The target is an ABM domain-containing protein from Exophiala.

Target sequence: MPIPVLVTVYPESDKVSRVEELVKWVTEEVRKNEPAVSDYRSYEGRGDEPEHTVFMIFFHIENEEELHKRKSLPHHQHIAKVTDEEQLMRRPLKYVVLNGLTQWSR

Starting nanobody, numbered sequentially along the chain: QVQLQESGGGLVQAGGSLRLSCAASAAISGFYIGGWYRQAPGKERAAAAAAFGSGKTWAADSVKGRFTISRDNAKNTVYLQMNSLKPEDTAVYYCAAAESIFGPMDYWGQGTQVTVSS

Structure prediction before any mutation:
Amino acid sequence: MPIPVLVTVYPESDKVSRVEELVKWVTEEVRKNEPAVSDYRSYEGRGDEPEHTVFMIFFHIENEEELHKRKSLPHHQHIAKVTDEEQLMRRPLKYVVLNGLTQWSR
Amino acid sequence: QVQLQESGGGLVQAGGSLRLSCAASAAISGFYIGGWYRQAPGKERAAAAAAFGSGKTWAADSVKGRFTISRDNAKNTVYLQMNSLKPEDTAVYYCAAAESIFGPMDYWGQGTQVTVSS
């Protein structure tokens, strides 16, 4: 049973555009190369107290083991290298495995 | 398989200092992150400080300016210098590391108790 995952990405304030580029790039790589992932969406967040921009990425994945295994994939290795070398993040990413509660759509 | 071993916890008075160490049994390949999490009584475990492969560091707002993380790559060791300790810093402190910043932590220590008396 696929599990929902929420990832929060915390770019440095002067690196937001660069991180946006990478989020768009990795979205396509996940679509092409990660069949274990489904229902993939990403968002740029802002709010009433917009001290720092975040990106939020929501997806389903087949199981928790796949969260660990995907780290070895070339696109994950690439984005890990780039984010570290260019010092793009103000803090480590946050991963939350979710439990379904409610949903509906029109 | 990498094993993490914490040391340096204990009892200290408020305003005091402690230095935690986390030794890895082997070098961790990839663009790894090493860090410290803590779990206070009745609270969920939360990230306190982290060091990136590049040497960049981060500390949670609640400890920024008081806690400093550093790495000694030759010894496969990450340190947490904890200054100006407060009773609310009382927690079990866990060392953690990942082979990549993208995903959950891969390795965890068993935890070391830090108790800050008022």
């Amino acid at each position: 049973m696929p599990i929902p995952v929420l990832v929060t990405v915390y770019p440095e304030s002067d690196k937001v555009s660069r991180v946006e580029e990478l989020v768009k790039w990795v979205t396509e790589e996940v679509r092409k190369n990660e069949p274990a992932v489904s229902d993939y969406r990403s968002y740029e967040g802002r709010g009433d107290e917009p001290e720092h921009t975040v990106f939020m990425i929501f997806f389903h994945i087949e199981n928790e083991e796949e969260l660990h295994k995907r780290k070895s994939l070339p696109h994950h290795q690439h984005i890990a290298k780039v984010t570290d070398e260019e010092q793009l993040m103000r803090r480590p990413l946050k991963y939350v495995v979710l439990n379904g509660l409610t949903q509906w759509s029109r | 398989q990498v094993q993490l071993q914490e040391s340096g916890g204990g009892l200290v008075q408020a305003g005091g200092s402690l230095r935690l160490s986390c030794a890895a049994s082997a070098a961790i390949s990839g663009f790894y992150i090493g860090g410290w999490y803590r779990q206070a009584p009745g609270k969920e475990r939360a990230a306190a400080a982290a060091a990136f492969g590049s040497g960049k560091t981060w500390a949670a707002d609640s400890v920024k300016g008081r806690f400093t993380i550093s790495r000694d790559n030759a010894k496969n060791t990450v340190y947490l210098q904890m200054n100006s300790l407060k009773p609310e810093d009382t927690a079990v402190y866990y060392c953690a590391a990942a082979e990549s910043i993208f995903g959950p932590m891969d390795y965890w220590g068993q935890g070391t108790q830090v108790t800050v008396s008022s």

All the structures and outcomes that follow are a model's predictions, and none has been checked by experiment.

We begin with F52R/F102W, which is predicted to weaken binding greatly. In CDR2, F52 lies against the target's R91 and P92, whereas arginine turns to the target's M89 and hydrogen-bonds to its backbone. In CDR3, F102 sits among target residues I79, A80 and L93. Tryptophan keeps these, reaches V9 and M89, and hydrogen-bonds to T83. One possible reading is that losing the ring at 52 outweighs those gains. The starting design remains the parent sequence.

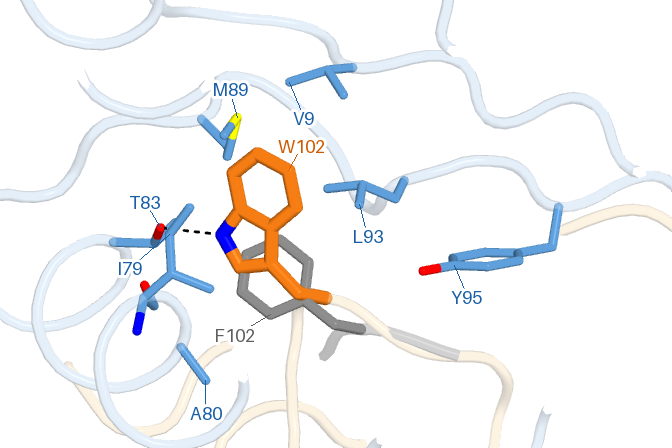
F102W beside the target's V9, I79, T83 and L93, with the old side chain gray, the new one orange and target residues blue. Dashes in these pictures mark polar contacts in a single prediction; a bond that most other predictions lack is treated as absent in the text.

G53Y/S54D, in CDR2, scores far below the parent sequence. The binder's S54 hydrogen-bonds to the target's D84 through both backbone and side chain, with G53 just grazing the same residue. The variant cannot be placed with confidence, so its contacts are unknown. Plausibly, aspartate repels D84 and tyrosine crowds the turn.

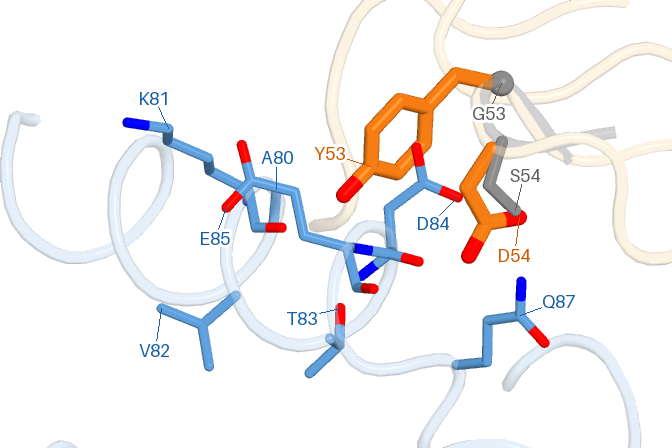
G53Y/S54D overlaid on the earlier pose, near the target's T83, D84 and Q87.

F31P/W58Y is computed to be favorable. In CDR1, F31 rests on A80 and K81 of a target helix, and proline rests on A80 and D84. In CDR2, tyrosine covers the target's R91 and P92 as tryptophan did, so the smaller ring seems sufficient. The binder's G53 also gains a backbone hydrogen bond to D84. We cannot divide the credit, and both changes enter the parent sequence.

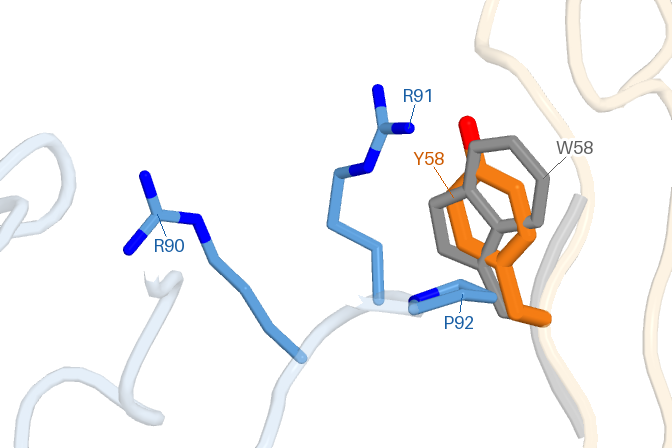
W58Y alongside the target's R90, R91 and P92.

With Y32R/I101P, the nanobody is less likely to bind, by the model. Neither tyrosine nor arginine at 32, in CDR1, holds a steady contact. In CDR3, I101 leans on the target's L93, while proline touches A80 instead, and the binder's P31 loses the target's D84. Proline may shorten the loop's hydrophobic reach or constrain its backbone. Neither change is kept.

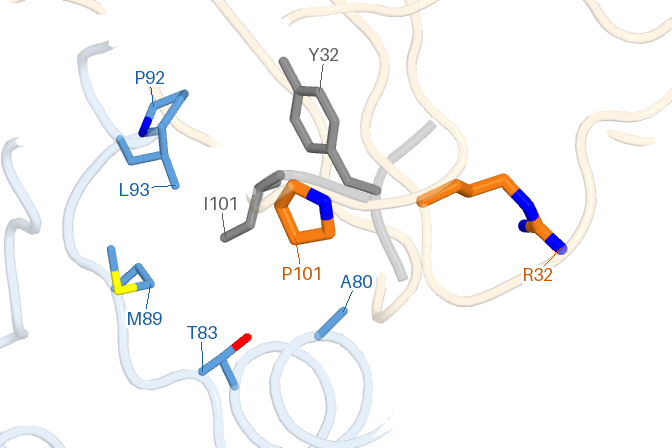
Y32R/I101P, with the target's A80, T83 and L93.

Next comes P31I/S54G, which is far inferior by the score. Isoleucine at 31 keeps the target's A80 but lets go of D84. Glycine at 54 retains the backbone hydrogen bond to D84, but has no hydroxyl to supply the side-chain bond. Nearby, the binder's K56 loses its bond to the backbone of the target's M89. This suggests that the serine helps hold CDR2 in place.

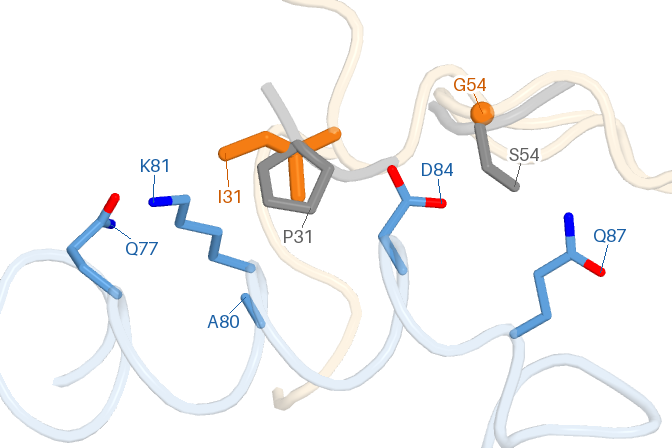
P31I/S54G near the target's A80, K81 and D84.

Y58A/F102M is computed to be unfavorable. Alanine is too short to cover the target's R91 and P92, and only brushes R90. Methionine at 102 keeps the target's I79 and A80 and makes a backbone hydrogen bond to Y95, but gives up T83 and L93. Both sites probably benefit from the broad face of a ring.

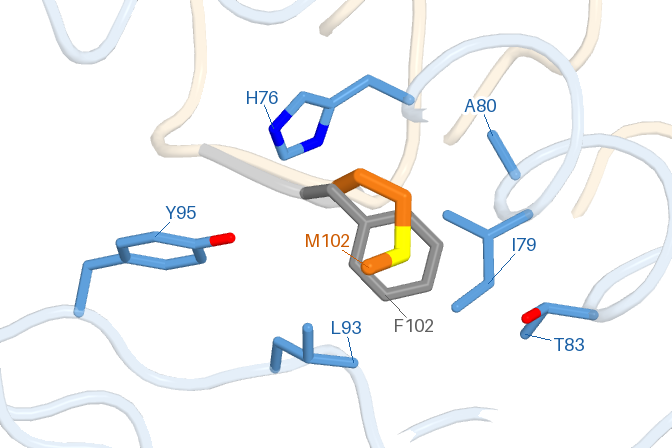
F102M among the target's I79, A80, T83 and L93.

Y32N/G103S also scores below the parent sequence. Position 32 again has no lasting contact. In CDR3, the backbone of G103 hydrogen-bonds to Y95 on a target strand. Serine loses that bond and sits against the target's K71, while the binder's P104 slips off the target's L67. Even a small side chain may disturb this close approach.

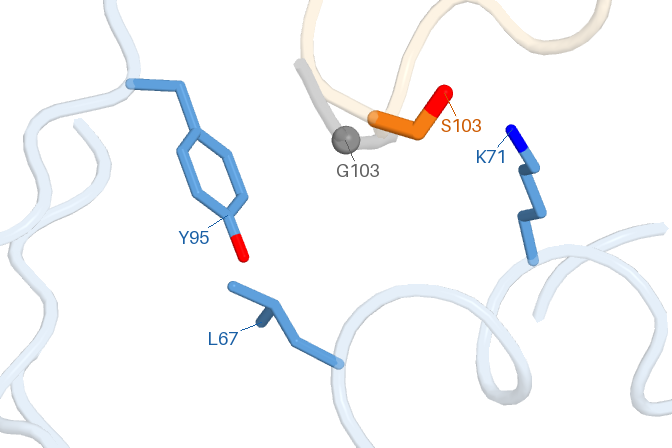
G103S with the target's L67, K71 and Y95.

Y32R/F102W is predicted to strengthen binding greatly. R32, like the tyrosine before it, has no steady partner. Tryptophan keeps the phenylalanine's contacts with the target's I79, T83 and L93, trades A80 for V9, and hydrogen-bonds to T83. An indole offers a larger nonpolar surface and an NH donor, which seems to suit a greasy pocket with a threonine at its edge.

Notice that each change has already appeared in a lower-scoring pair, so those earlier losses may have come from F52R and I101P. The contacts point to tryptophan here, though no trial tests it alone. Both changes join the parent sequence.

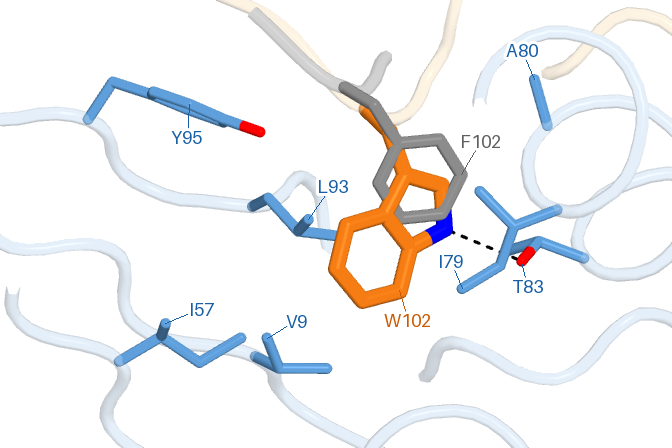
F102W among the target's V9, I79, T83 and L93.

I101V/D106Q, both in CDR3, scores far below this new parent sequence. Valine touches the target's A80 and T83, where isoleucine touched T83 and D84. The binder's D106 forms a salt bridge with the target's K71 and a hydrogen bond with H68. Neutral glutamine merely rests on K71, and G103 loses its bond to the target's Y95. The negative charge probably anchors this end of the loop.

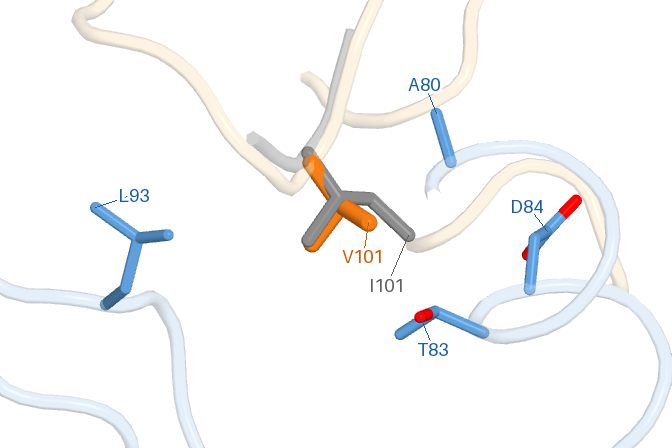
I101V near the target's A80, T83, D84 and L93.

By the model, S54I/G103K is much less likely to bind. Isoleucine at 54 gives up the hydrogen bonds to the target's D84 and hardly reaches D84 or Q87. Lysine at 103 exchanges the bond to the target's Y95 for one to the backbone of K71, putting two positive side chains close together. That new bond seems poor compensation for the losses in both loops.

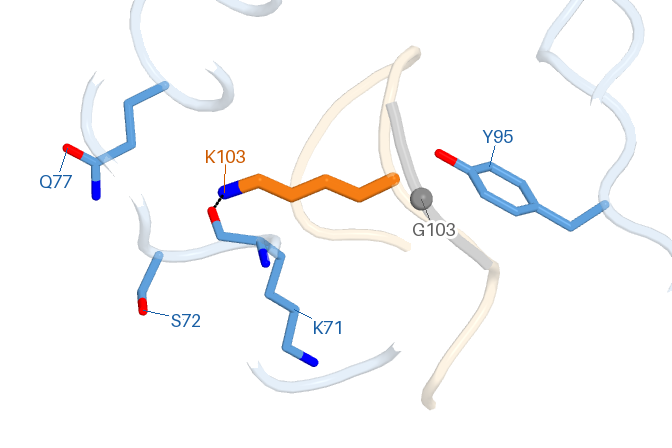
G103K beside the target's K71, S72 and Y95.

F52I/G103H is computed to be strongly unfavorable. Isoleucine keeps the target's R91 and P92 but loses M89, and the binder's I33 and A50 both come away from P92. Histidine at 103 rests on the target's K71 and hydrogen-bonds to H76, again at the expense of Y95. Serine, lysine and histidine have all cost that bond, which suggests it depends on glycine's small size or backbone freedom.

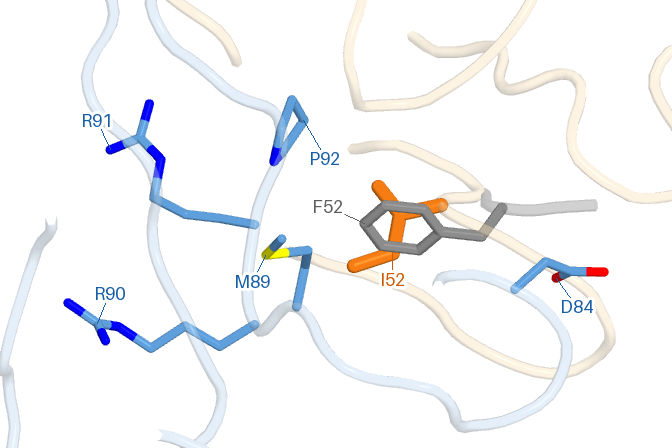
F52I against the target's M89, R91 and P92.

I33R/Y58W is inferior by the score. In CDR1, I33 lies on the target's P92, whereas arginine only skims P92 and L93. Tryptophan at 58 covers the target's R91 and P92, just as tyrosine does. The binder's E99 gains a salt bridge to the target's K71, but G103 loses Y95. A charge may fit poorly beside proline and leucine, though the return to tryptophan could also contribute.

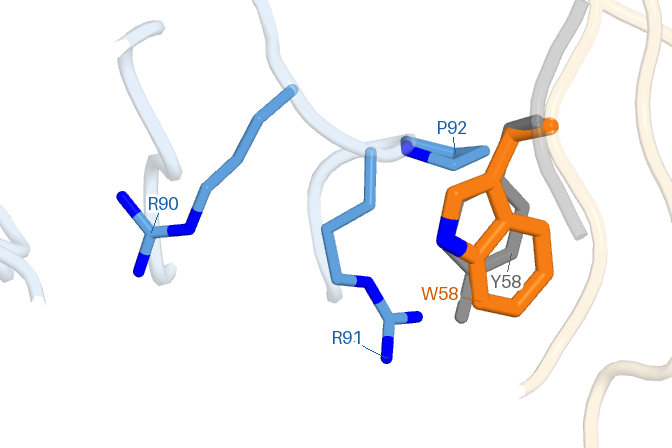
Y58W beside the target's R90, R91 and P92.

For G53L/W102E, the prediction is much weaker binding. Leucine at 53 has only the glancing contact with the target's D84 that glycine had. Glutamate at 102 keeps the target's I79 and hydrogen-bonds to H76, but abandons V9, T83 and L93. Burying a carboxylate among nonpolar residues is costly, which probably explains why it leaves much of the pocket empty.

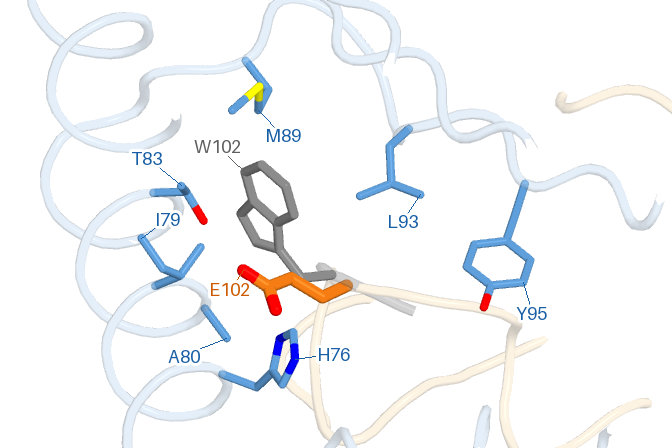
W102E with the target's H76, I79, T83 and L93.

F52I/P104T falls far below the parent sequence by the score. Isoleucine now touches the target's R90 and P92, losing M89 and R91. In CDR3, P104 nestles against the target's L67, H68 and Y95, and its backbone hydrogen-bonds to K71. Threonine keeps L67 and Y95 and bonds to H68, but loses the link to K71. Proline's rigidity may help shape the loop, although F52I has now appeared in two poor variants and could account for much of the drop.

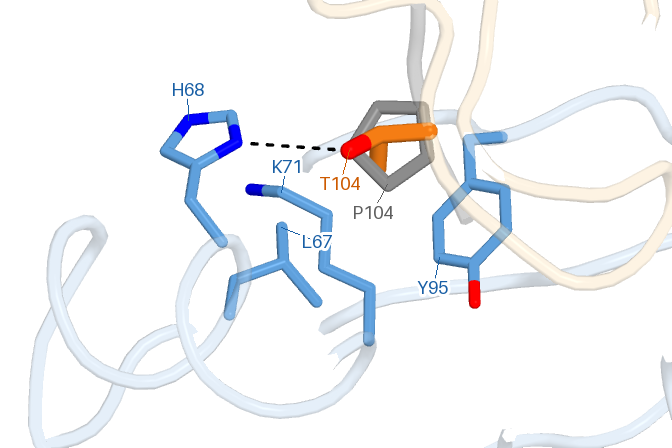
P104T among the target's L67, H68, K71 and Y95.

K56S/Y58Q, in CDR2, is much less likely to bind, by the model. The binder's K56 forms a salt bridge with the target's E12 and hydrogen-bonds to the backbone of M89, while Y58 covers R91 and P92. No reliable pose emerges for the variant. Presumably serine lacks the necessary reach and charge, and glutamine cannot stand in for a ring.

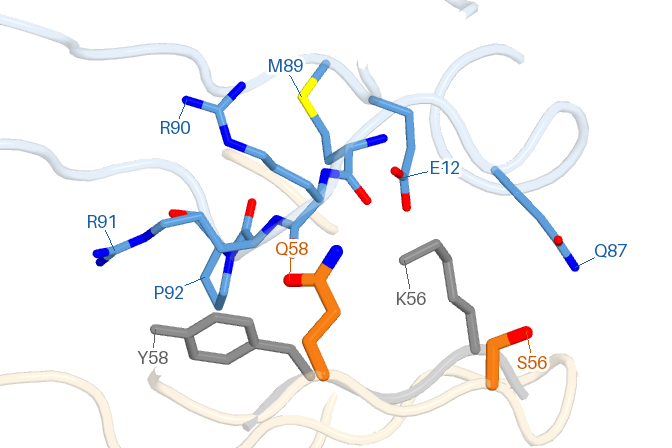
K56S/Y58Q overlaid on the earlier pose, with the target's E12, M89, R91 and P92.

P31F/G34L, in CDR1, is superior by the score. P31 touches the target's A80 and K81, but the restored phenylalanine has no steady contact, and neither residue at 34 has one. Instead, the binder's R32 now lies across A80 and K81 and forms a salt bridge with the target's D84, while I33 and F52 ease off the target's P92. The changes may act indirectly by reshaping CDR1, and this variant becomes the parent sequence.

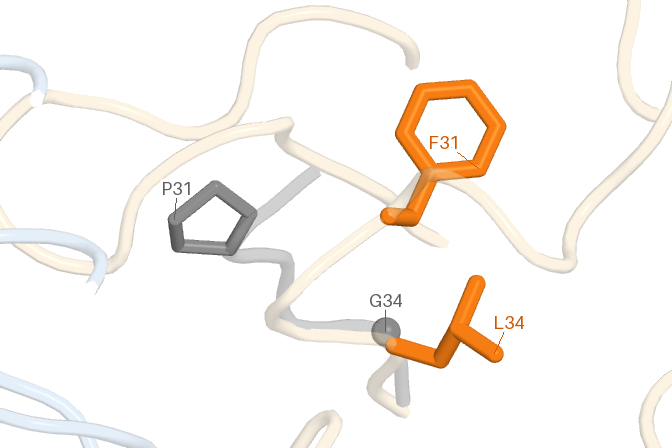
P31F/G34L, with the old binder overlaid on the new pose and no target residue near enough to draw.

I33T/W102F is predicted to weaken binding sharply. Threonine at 33 loses what was only a faint contact with the target's P92. Phenylalanine at 102 still reaches the target's V9, I79, M89 and L93, but cannot hydrogen-bond to T83. The binder's G103 and K56 also lose their bonds to the target's Y95 and M89, respectively. This fits a preference for tryptophan, though the change at 33 may share the responsibility.

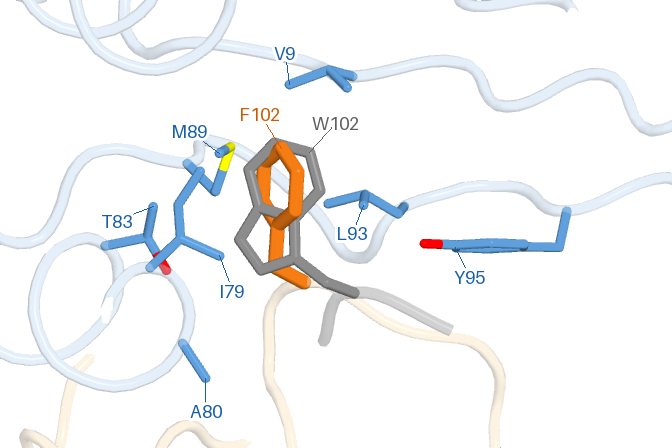
W102F among the target's V9, I79, T83, M89 and L93.

The best design overall is therefore the one reached with P31F/G34L. It scores far above the start and has a confidently predicted interface. With position 31 back to phenylalanine, its net changes are Y32R/G34L/W58Y/F102W.

Final nanobody: QVQLQESGGGLVQAGGSLRLSCAASAAISGFRILGWYRQAPGKERAAAAAAFGSGKTYAADSVKGRFTISRDNAKNTVYLQMNSLKPEDTAVYYCAAAESIWGPMDYWGQGTQVTVSS

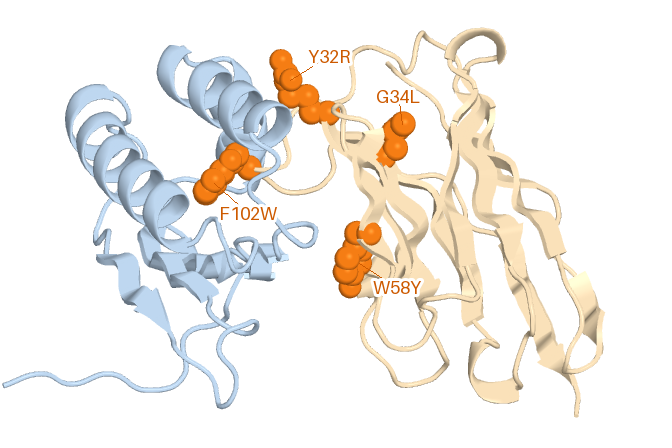
The final complex, with the target pale blue, the binder pale orange and side chains that differ from the start as orange spheres.

So what does this target want? In CDR3, the predictions favor tryptophan at 102, filling the pocket of target residues V9, I79, M89 and L93 and hydrogen-bonding to T83, with hydrophobic I101 alongside. They favor glycine at 103 for the target's Y95, proline at 104 against L67 and H68, and an acid at 106 for H68 and K71.

In CDR2, they favor aromatic rings at 52 and 58 over the target's R91–P92 loop, glycine at 53 and serine at 54 for D84, and a long, positive side chain at 56 for E12. In CDR1, arginine at 32 can also pair with the target's D84, as it does alongside the binder's F31 and L34.

The predictions argue against a charge in the hydrophobic pocket, an acid facing the target's D84, bulk at binder positions 53 and 103, and loss of the rings or salt bridges. Because every trial makes two changes, these preferences are inferences, firmest where several variants agree.